The target is a resolvase/invertase-type recombinase catalytic domain-containing protein from Nocardiopsis.

Target sequence: MTPLASRPLAYGYMRIIGVGDRFRMTLLHRQMSAFARGQEFTLGQVFVEVPTCRESSFERLVSRLKQGDATELIVPTLDHFTRFPSLQEGVVAQIEALGVTVWVVGD

Starting nanobody, numbered sequentially rather than by an antibody scheme: EVQLVESGGGLVQPGRSLTLSCAASGFTISNYIMGWYRQAPGKQRELVAAILREFTAYADSVKGRFTISRDNAKNSIYLQMNSLRPEDTALYYCAADTNGSGARYWGQGTQVTVSS

The two are predicted to dock like this:
């Protein structure tokens, strides 16, 4: 068993769609937490993208990943990265170029 | 300073073609989802086409007629618009977006008018 202090740090990223998504956000956070535990990751900040917010949570995530503290990123599904389904692989490639492994919980 | 400068708009007859260009300065386009959006009078701005690396996305209304492309050496993107229709009439904007959550940078737009 890997000691908690030596476990890789993972961030999370999710996108909520509307005002009524609080239940779904809680469910997804629980799924991401369970996934992190199963992988023996420490789950750090989960970045939540809100459509009505001026500030991009994705940009904050990328800035944090560039700091190099986290080596893992957990998402519920790839459509959380981008609403453009045909560009999802491109976003994954962009994140992995930072030296971060992308994990999809809902596979 | 970040700038996106569109060009290539104009008045054309239905069925004809136009190529729009967007030159970016102040940032490298390879790190962004680059896209073309359009807004017709009285309508909301809508995505027309987007590109990230080798991957592209298109609005259903333009699939098969419009092609987005990029030239990293010129830090530019293009929109080839074929078989133009009157409903394509709009102000076309170049935009840079991190992941489709909302564009970070916008150009001023270039007008495309398709009319007899």
């Amino acid at each position: 068993m890997t000691p908690l202090a030596s476990r890789p740090l993972a961030y999370g990223y999710m996108r909520i769609i509307g005002v009524g998504d609080r239940f779904r956000m809680t469910l997804l956070h629980r799924q991401m937490s369970a996934f992190a535990r199963g992988q023996e990751f420490t789950l750090g900040q989960v970045f939540v993208e809100v459509p009505t917010c001026r500030e991009s949570s994705f940009e904050r995530l990328v800035s944090r990943l560039k700091q190099g503290d986290a080596t893992e990123l957990i998402v519920p599904t790839l459509d959380h990265f981008t609403r453009f389904p045909s560009l999802q692989e491109g976003v994954v490639a962009q994140i992995e170029a930072l030296g971060v492994t992308v994990w999809v919980v809902g596979d | 300073e970040v700038q996106l400068v569109e060009s290539g708009g104009g008045l054309v007859q239905p069925g004809r073609s136009l190529t729009l260009s967007c030159a970016a300065s102040g940032f490298t386009i390879s790190n962004y989802i680059m896209g073309w959006y359009r807004q017709a009078p009285g309508k909301q701005r809508e995505l027309v086409a987007a590109i990230l690396r080798e991957f592209t996305a298109y609005a259903d209304s333009v699939k098969g007629r419009f092609t987005i492309s990029r030239d990293n050496a010129k830090n530019s993107i293009y929109l080839q618009m074929n078989s133009l229709r009157p409903e394509d009439t709009a102000l076309y904007y170049c935009a840079a977006d991190t992941n489709g959550s909302g564009a970070r940078y916008w150009g001023q737009g270039t007008q495309v008018t398709v009319s007899s």

All structures and binding effects described here were predicted by computation, and none was measured.

The first variant made the edit Ala103→Arg in the binder's CDR3, where alanine had no steady contact with the target. It was predicted to be neutral, and the starting design remained the current lead. The nanobody adopted a different pose, but the arginine found no lasting partner either, which may explain the lack of effect.

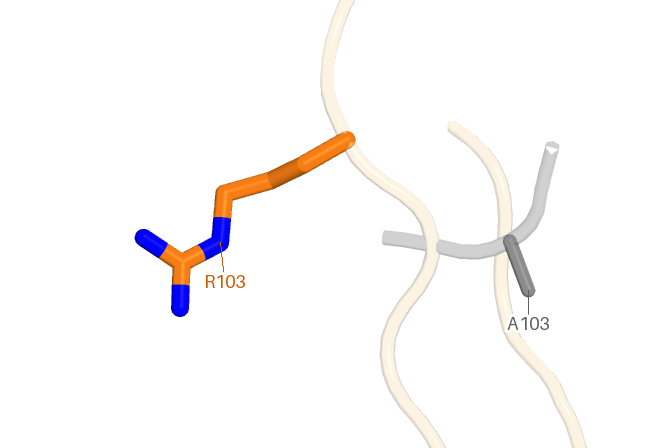
Ala103→Arg is shown with the old binder laid onto the new pose, the old side chain gray and the new one orange; target residues, blue in close-ups, are too distant to appear here. Dashes in these pictures mark polar contacts in a single prediction; only those that persist from model to model count as bonds in the text.

Thr56→Val and Ala57→Glu were made together in CDR2. The backbone of Thr56 had hydrogen-bonded to target Ser86, while Ala57 rested against target Phe84 and Leu87. Predicted affinity increased greatly, and this variant became the current lead. Val56 only grazed the target, but Glu57 kept alanine's contacts and hydrogen-bonded to both the side chain and backbone of target Ser86. A carboxylate suits the exposed donors near the start of a helix, a plausible source of the gain, although the two edits were not separated.

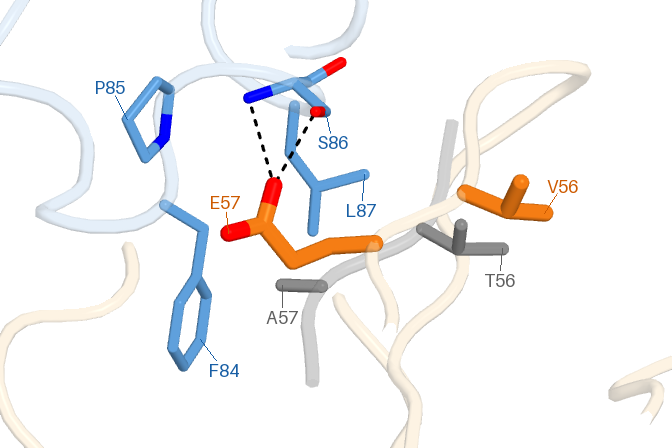
Thr56→Val and Ala57→Glu are shown beside target Phe84, Pro85, Ser86 and Leu87.

The next variant combined Phe55→Ile with Glu57→Asp in CDR2. Phe55 had lain against target Leu87, Glu89 and Gly90, and Glu57 held the bonds to target Ser86. The pair was predicted to be severely damaging and was dropped. No reliable pose emerged, so contacts could not explain the result. Both side chains may have lost necessary reach, but neither edit could be blamed alone.

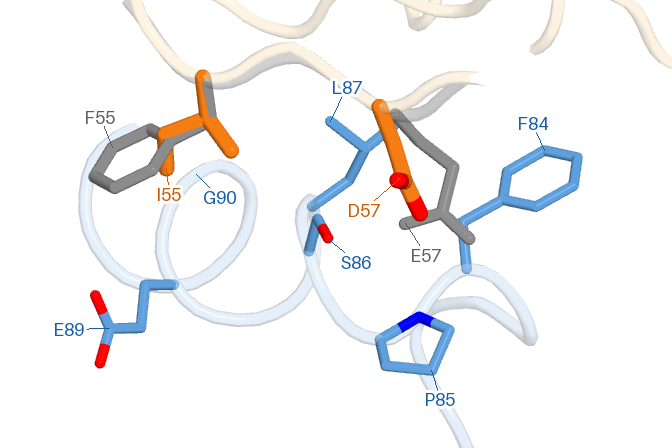
Phe55→Ile and Glu57→Asp are laid onto the earlier pose, near target Phe84, Ser86, Leu87, Glu89 and Gly90.

In CDR3, Asp97→Glu was paired with Ala103→Arg; neither old residue had touched the target consistently. The combination was predicted to be beneficial and became the current lead. Glu97 formed a salt bridge with target Arg83, and Arg103 hydrogen-bonded to the backbone of target Cys53 and Arg54. Among other shifts, binder Tyr37 gained a hydrogen bond to target Arg83 and binder Ile33 met target Thr82, while binder Thr98 left target Ser56 and Glu59. Since Arg103 had been neutral in the starting design, any contribution from it probably depended on the surrounding edits or the pose.

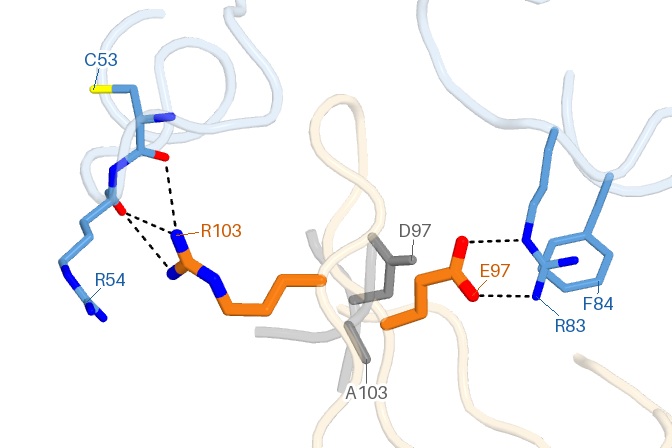
Asp97→Glu and Ala103→Arg appear with target Cys53, Arg54, Arg83 and Phe84.

Arg104→Tyr replaced a CDR3 arginine that sat near another positive charge, target Arg83. Predicted affinity decreased sharply, and Arg104 stayed. The tyrosine only brushed target Arg83 and Phe84, and binder Glu97 lost its salt bridge, although binder Tyr32 gained a hydrogen bond to target Glu59. Despite the apparent repulsion, Arg104 may have helped organize the charged groups around it.

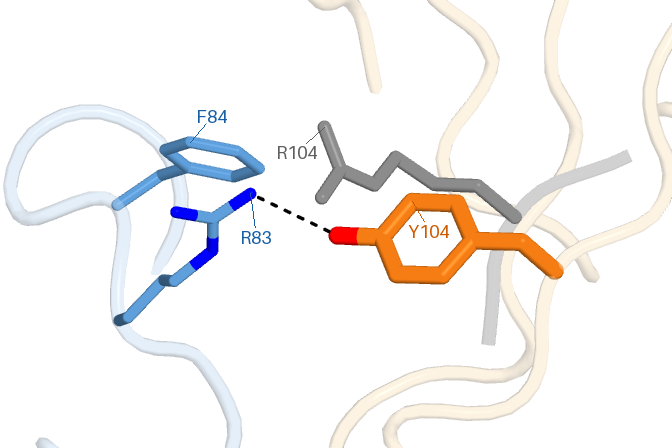
Arg104→Tyr is shown next to target Arg83 and Phe84.

Gly102→Trp changed a CDR3 residue with no stable target contact. This was predicted to be strongly deleterious and was not kept. The tryptophan lay against target Arg15, Ile17, Val50 and Pro51, but binder Gly100 lost its backbone hydrogen bond to target Arg15, and binder Ser101 and Ile33 lost contacts too. The loop probably needed glycine's small size or flexibility more than the added surface.

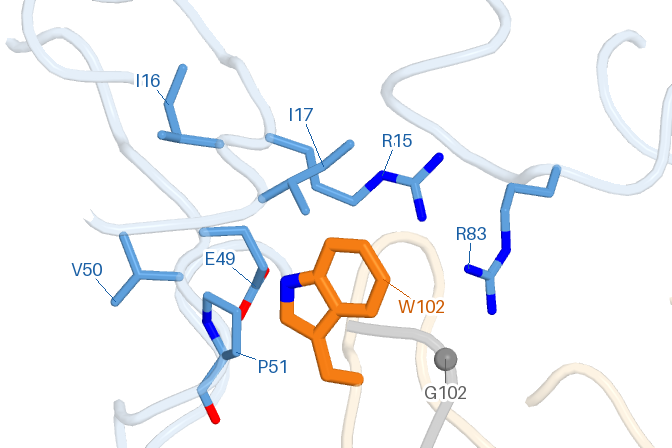
Gly102→Trp is shown among target Arg15, Ile17, Glu49, Val50 and Pro51.

Arg103→Glu reversed the charge of the CDR3 residue bonded to the backbone of target Cys53 and Arg54. Predicted affinity decreased, leaving the current lead unchanged. Glu103 made only marginal contact with target Arg54. Arginine can donate hydrogen bonds to backbone carbonyls and glutamate cannot, which likely accounted for the loss.

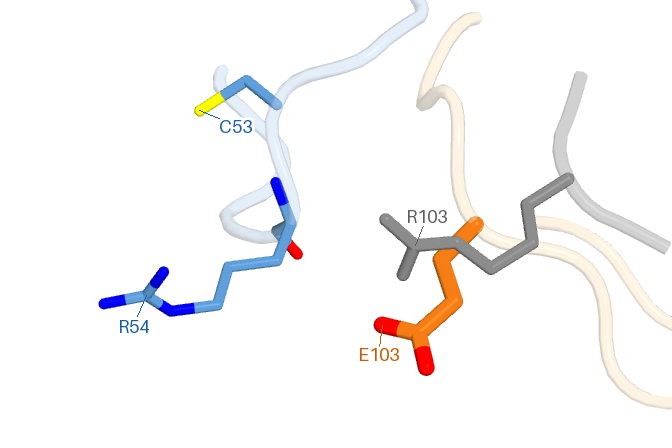
Arg103→Glu appears beside target Cys53 and Arg54.

In CDR2, Ile51→Asp altered a residue that had only skimmed target Leu87. The edit was predicted to be highly damaging and was discarded. The complex could not be modelled with confidence, leaving no contacts to interpret. This position usually faces into a nanobody's own core, so a charge there may have disturbed the support for CDR2.

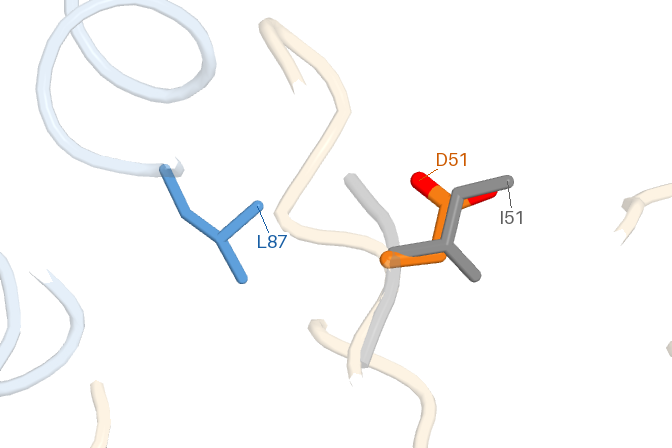
Ile51→Asp is laid onto the earlier pose, with target Leu87 drawn.

Ser101→Thr added a methyl group to a CDR3 residue resting on target Glu49. It was predicted to be deleterious, so serine was retained. Threonine touched the same residue, and the contacts did not explain the difference.

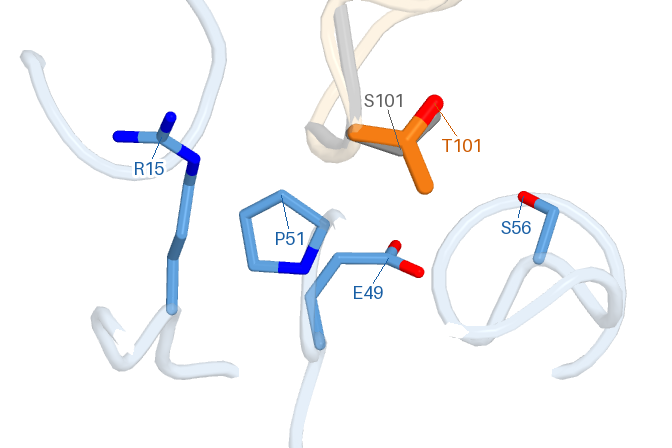
Ser101→Thr is shown with target Arg15, Glu49, Pro51 and Ser56.

Arg103→Pro again replaced the binder's link to the backbone of target Cys53 and Arg54. Predicted affinity decreased, and the current lead stood. Proline made neither bond and scarcely reached target Arg83, while binder Gly100 lost its backbone pairing with target Phe81. A salt bridge gained between binder Arg104 and target Glu59 apparently did not compensate for the missing donor and a possibly reshaped loop.

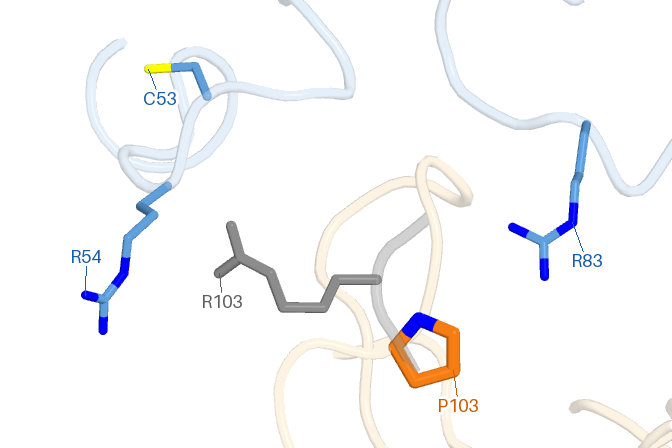
Arg103→Pro appears with target Cys53, Arg54 and Arg83.

Leu52→Phe in CDR2 came with Arg103→Phe in CDR3. Leu52 had nestled against target Leu87, Gly90 and Val91, and Arg103 supplied the bonds to the target backbone. The pair was predicted to be damaging and was set aside. Phe52 kept leucine's partners, but Phe103 had no steady contact, and binder Arg53 came away from target Ala93 and Gln94. Losing Arg103 could have been enough, so the effect of Phe52 remained uncertain.

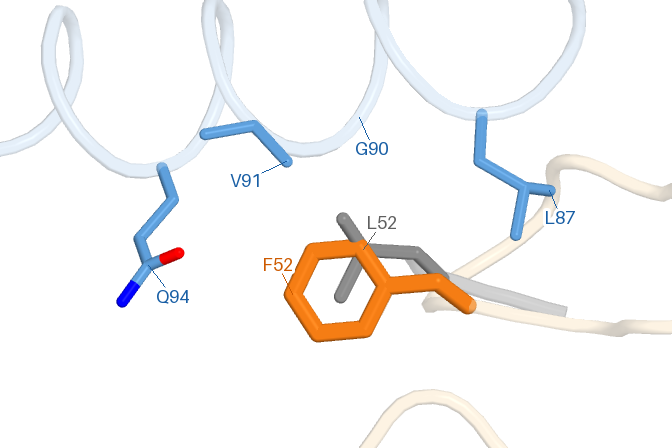
Leu52→Phe is shown against target Leu87, Gly90, Val91 and Gln94.

Another variant joined Phe55→Ala in CDR2 to Asn99→Ile in CDR3. Phe55 had covered target Leu87, Glu89 and Gly90, while Asn99 touched target Phe58 and Val91 and hydrogen-bonded to target Gln94. Predicted affinity was essentially unchanged, and the variant was not adopted. Ala55 reached only target Leu87, whereas Ile99 traded the hydrogen bond for contact with target Phe81. A loss at one site may have cancelled a gain at the other.

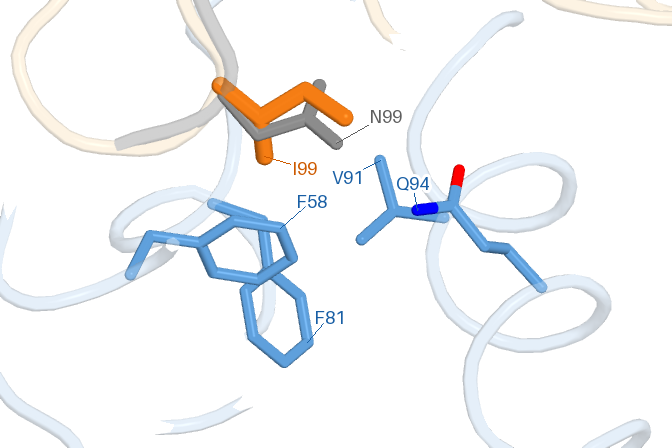
Asn99→Ile is shown among target Phe58, Phe81, Val91 and Gln94.

Phe55→Ala was then combined with Val56→Thr. The ring had spanned target Leu87, Glu89 and Gly90, and the valine lightly touched target Ser86 and Leu87. This pairing was predicted to be deleterious and was dropped. Thr56 stayed as peripheral as valine, Ala55 kept only target Leu87, and binder Ile33, Ala50 and Leu52 lost some packing. Removal of the ring seemed the likelier cause, though this variant did not isolate it.

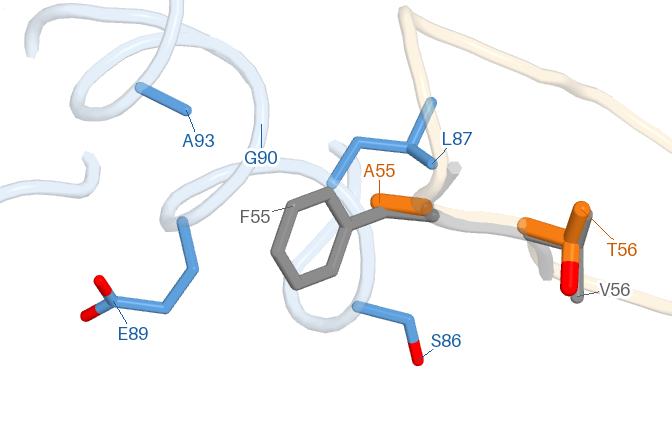
Phe55→Ala and Val56→Thr appear beside target Ser86, Leu87, Glu89, Gly90 and Ala93.

Asn99→Ile was next made alone, replacing the amide that contacted target Phe58, Val91 and Gln94. It was predicted to be advantageous and entered the current lead. Isoleucine settled against target Phe58, Phe81 and Val91, a hydrophobic patch where nonpolar packing apparently outweighed the lost hydrogen bond. The comparison also implied that Phe55→Ala had offset this benefit when the two came together.

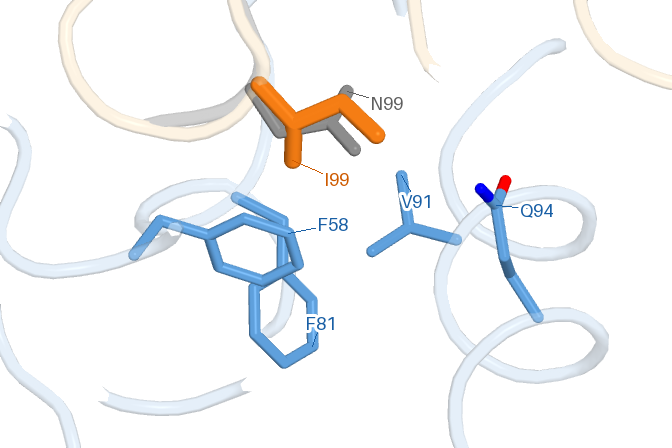
Asn99→Ile is shown with target Phe58, Phe81, Val91 and Gln94.

In CDR1, Tyr32→Arg replaced a residue in faint contact with target Glu59. The edit was predicted to be neutral and was not carried forward. Arg32 did form a salt bridge with that glutamate, but the cost of stripping water from the charges and ordering a long side chain may have consumed the gain.

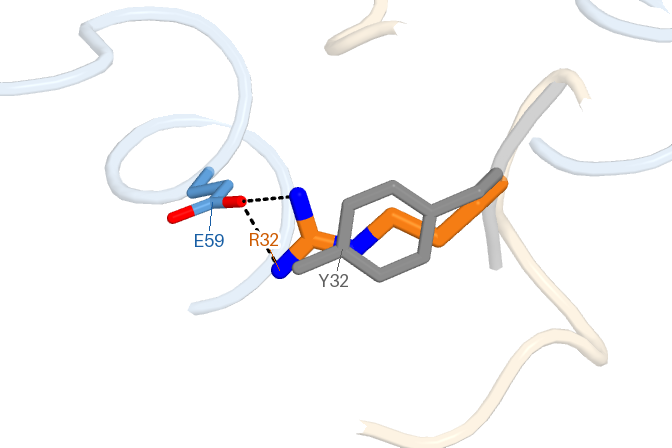
Tyr32→Arg appears next to target Glu59.

Phe55→Ala and Val56→Thr were repeated with Ile99 in place. As before, Phe55 had rested on target Leu87, Glu89 and Gly90, with Val56 at the edge of target Ser86 and Leu87. Predicted affinity decreased, and the current lead was retained. Alanine again held only target Leu87, threonine added nothing, and binder Arg53 lost contact with target Gly90. The repeat supported the inference that this helix face favored a broad side chain at binder position 55.

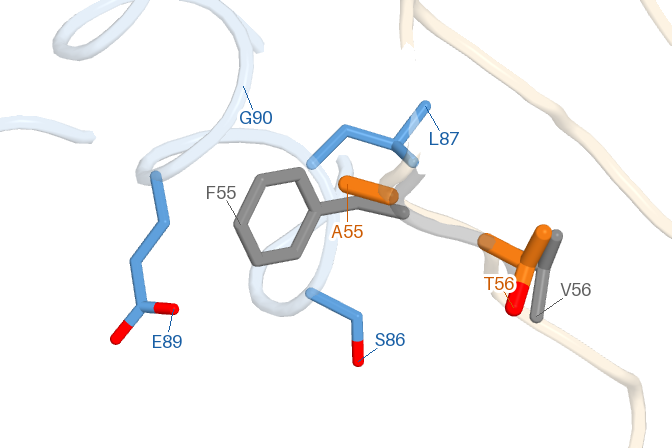
Phe55→Ala and Val56→Thr are shown with target Ser86, Leu87, Glu89 and Gly90.

Arg53→His and Val56→Pro were paired in CDR2. Arg53 had lain along target Gly90, Ala93 and Gln94, while Val56 grazed target Ser86 and Leu87. The edits were predicted to be tolerated, without displacing the current lead. His53 gave up target Ala93 but hydrogen-bonded to target Gln94, and Pro56 remained marginal. Binder Arg103 gained a bond to the backbone of target Pro51 as binder Phe55 left target Leu87, so these small exchanges probably balanced.

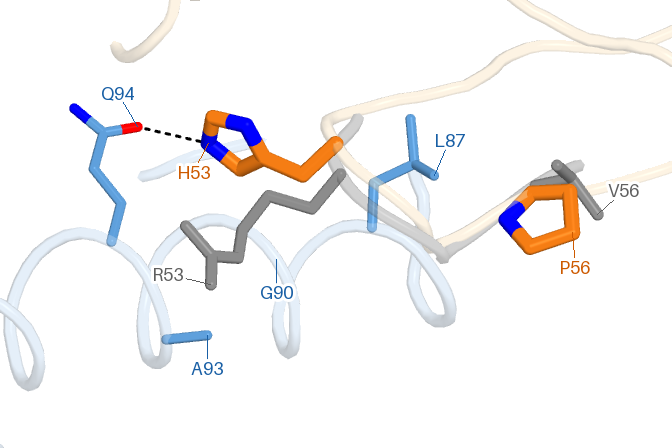
Arg53→His and Val56→Pro appear with target Leu87, Gly90, Ala93 and Gln94.

Glu97→Asp shortened the CDR3 side chain that formed a salt bridge with target Arg83. Predicted affinity stayed about level, and Glu97 was kept. Asp97 only brushed target Phe84, and both the salt bridge and the bond from binder Tyr37 to target Arg83 disappeared. Those interactions therefore seemed dispensable here, suggesting that Arg103 mattered more in the earlier pairing of Asp97→Glu with Ala103→Arg.

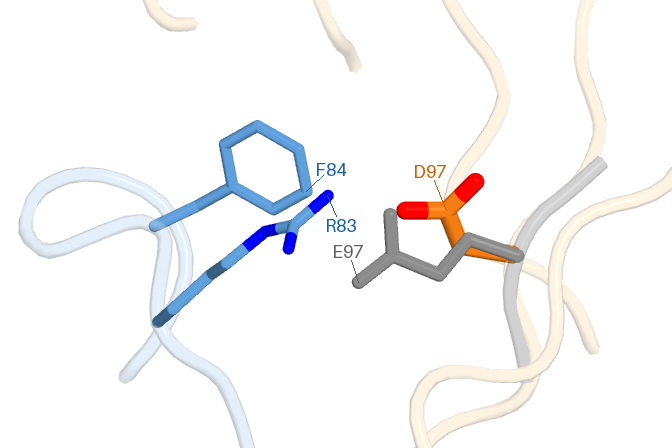
Glu97→Asp is shown beside target Arg83 and Phe84.

Glu57→Leu was combined with Glu97→Asp. Glu57 had touched target Phe84 and hydrogen-bonded to target Ser86, while Glu97 paired with target Arg83. The variant was predicted to be strongly deleterious and was rejected. Leu57 retained only target Phe84, Asp97 again lacked the salt bridge, and binder Ile33 and Leu47 lost their packing against target Phe84. Because Glu97→Asp alone had been neutral, the loss pointed to position 57, where a leucine side chain could accept no hydrogen bonds.

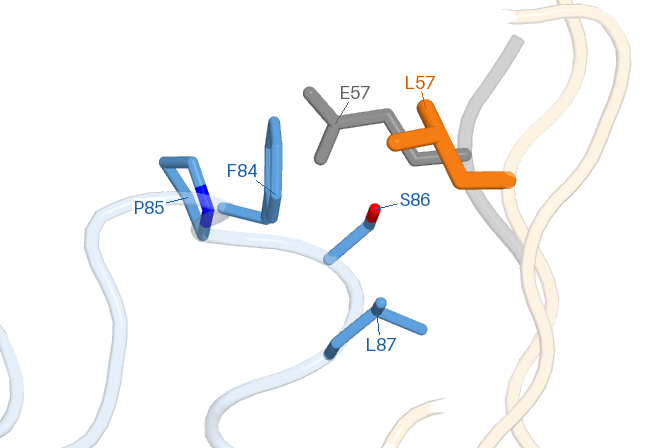
Glu57→Leu appears with target Phe84, Pro85, Ser86 and Leu87.

The best design overall carried Thr56→Val, Ala57→Glu, Asp97→Glu, Asn99→Ile and Ala103→Arg. Its predicted affinity was far above that of the start, and its interface was modelled with confidence.

Final sequence: EVQLVESGGGLVQPGRSLTLSCAASGFTISNYIMGWYRQAPGKQRELVAAILREFVEYADSVKGRFTISRDNAKNSIYLQMNSLRPEDTALYYCAAETIGSGRRYWGQGTQVTVSS

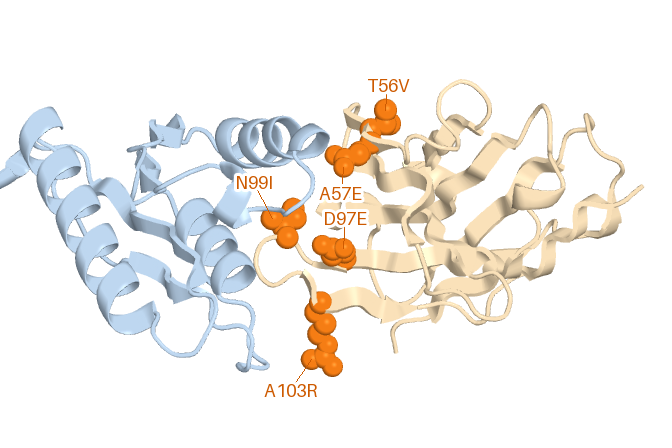
The whole final complex is shown with the target pale blue, the binder pale orange and the side chains that differ from the start as orange spheres.

The predictions favored a binder that covered the target's loop and helix from Phe81 to Gln94 with nonpolar side chains and well-placed hydrogen bonds. On the binder, that meant glutamate at 57 to accept bonds from target Ser86, hydrophobic isoleucine at 99 against target Phe58, Phe81 and Val91, an aromatic ring at 55 across the helix, and arginine at 103 to donate bonds to the backbone of target Cys53 and Arg54. Binder Ile33, Leu47, Ala50 and Leu52 completed the packing around target Phe84 and Leu87, though none was varied alone. Binder positions 32, 53, 56 and 97 allowed some latitude, and salt bridges from 32 and 97 brought no clear predicted advantage.

The predictions also favored leaving binder Ile51, Ser101, Gly102 and Arg104 in place, modest or unpromising as their contacts looked. They argued against a negative charge at 51, alanine at 55, a nonpolar side chain at 57, branching at 101, bulk at 102, and the loss of arginine at 103 or 104.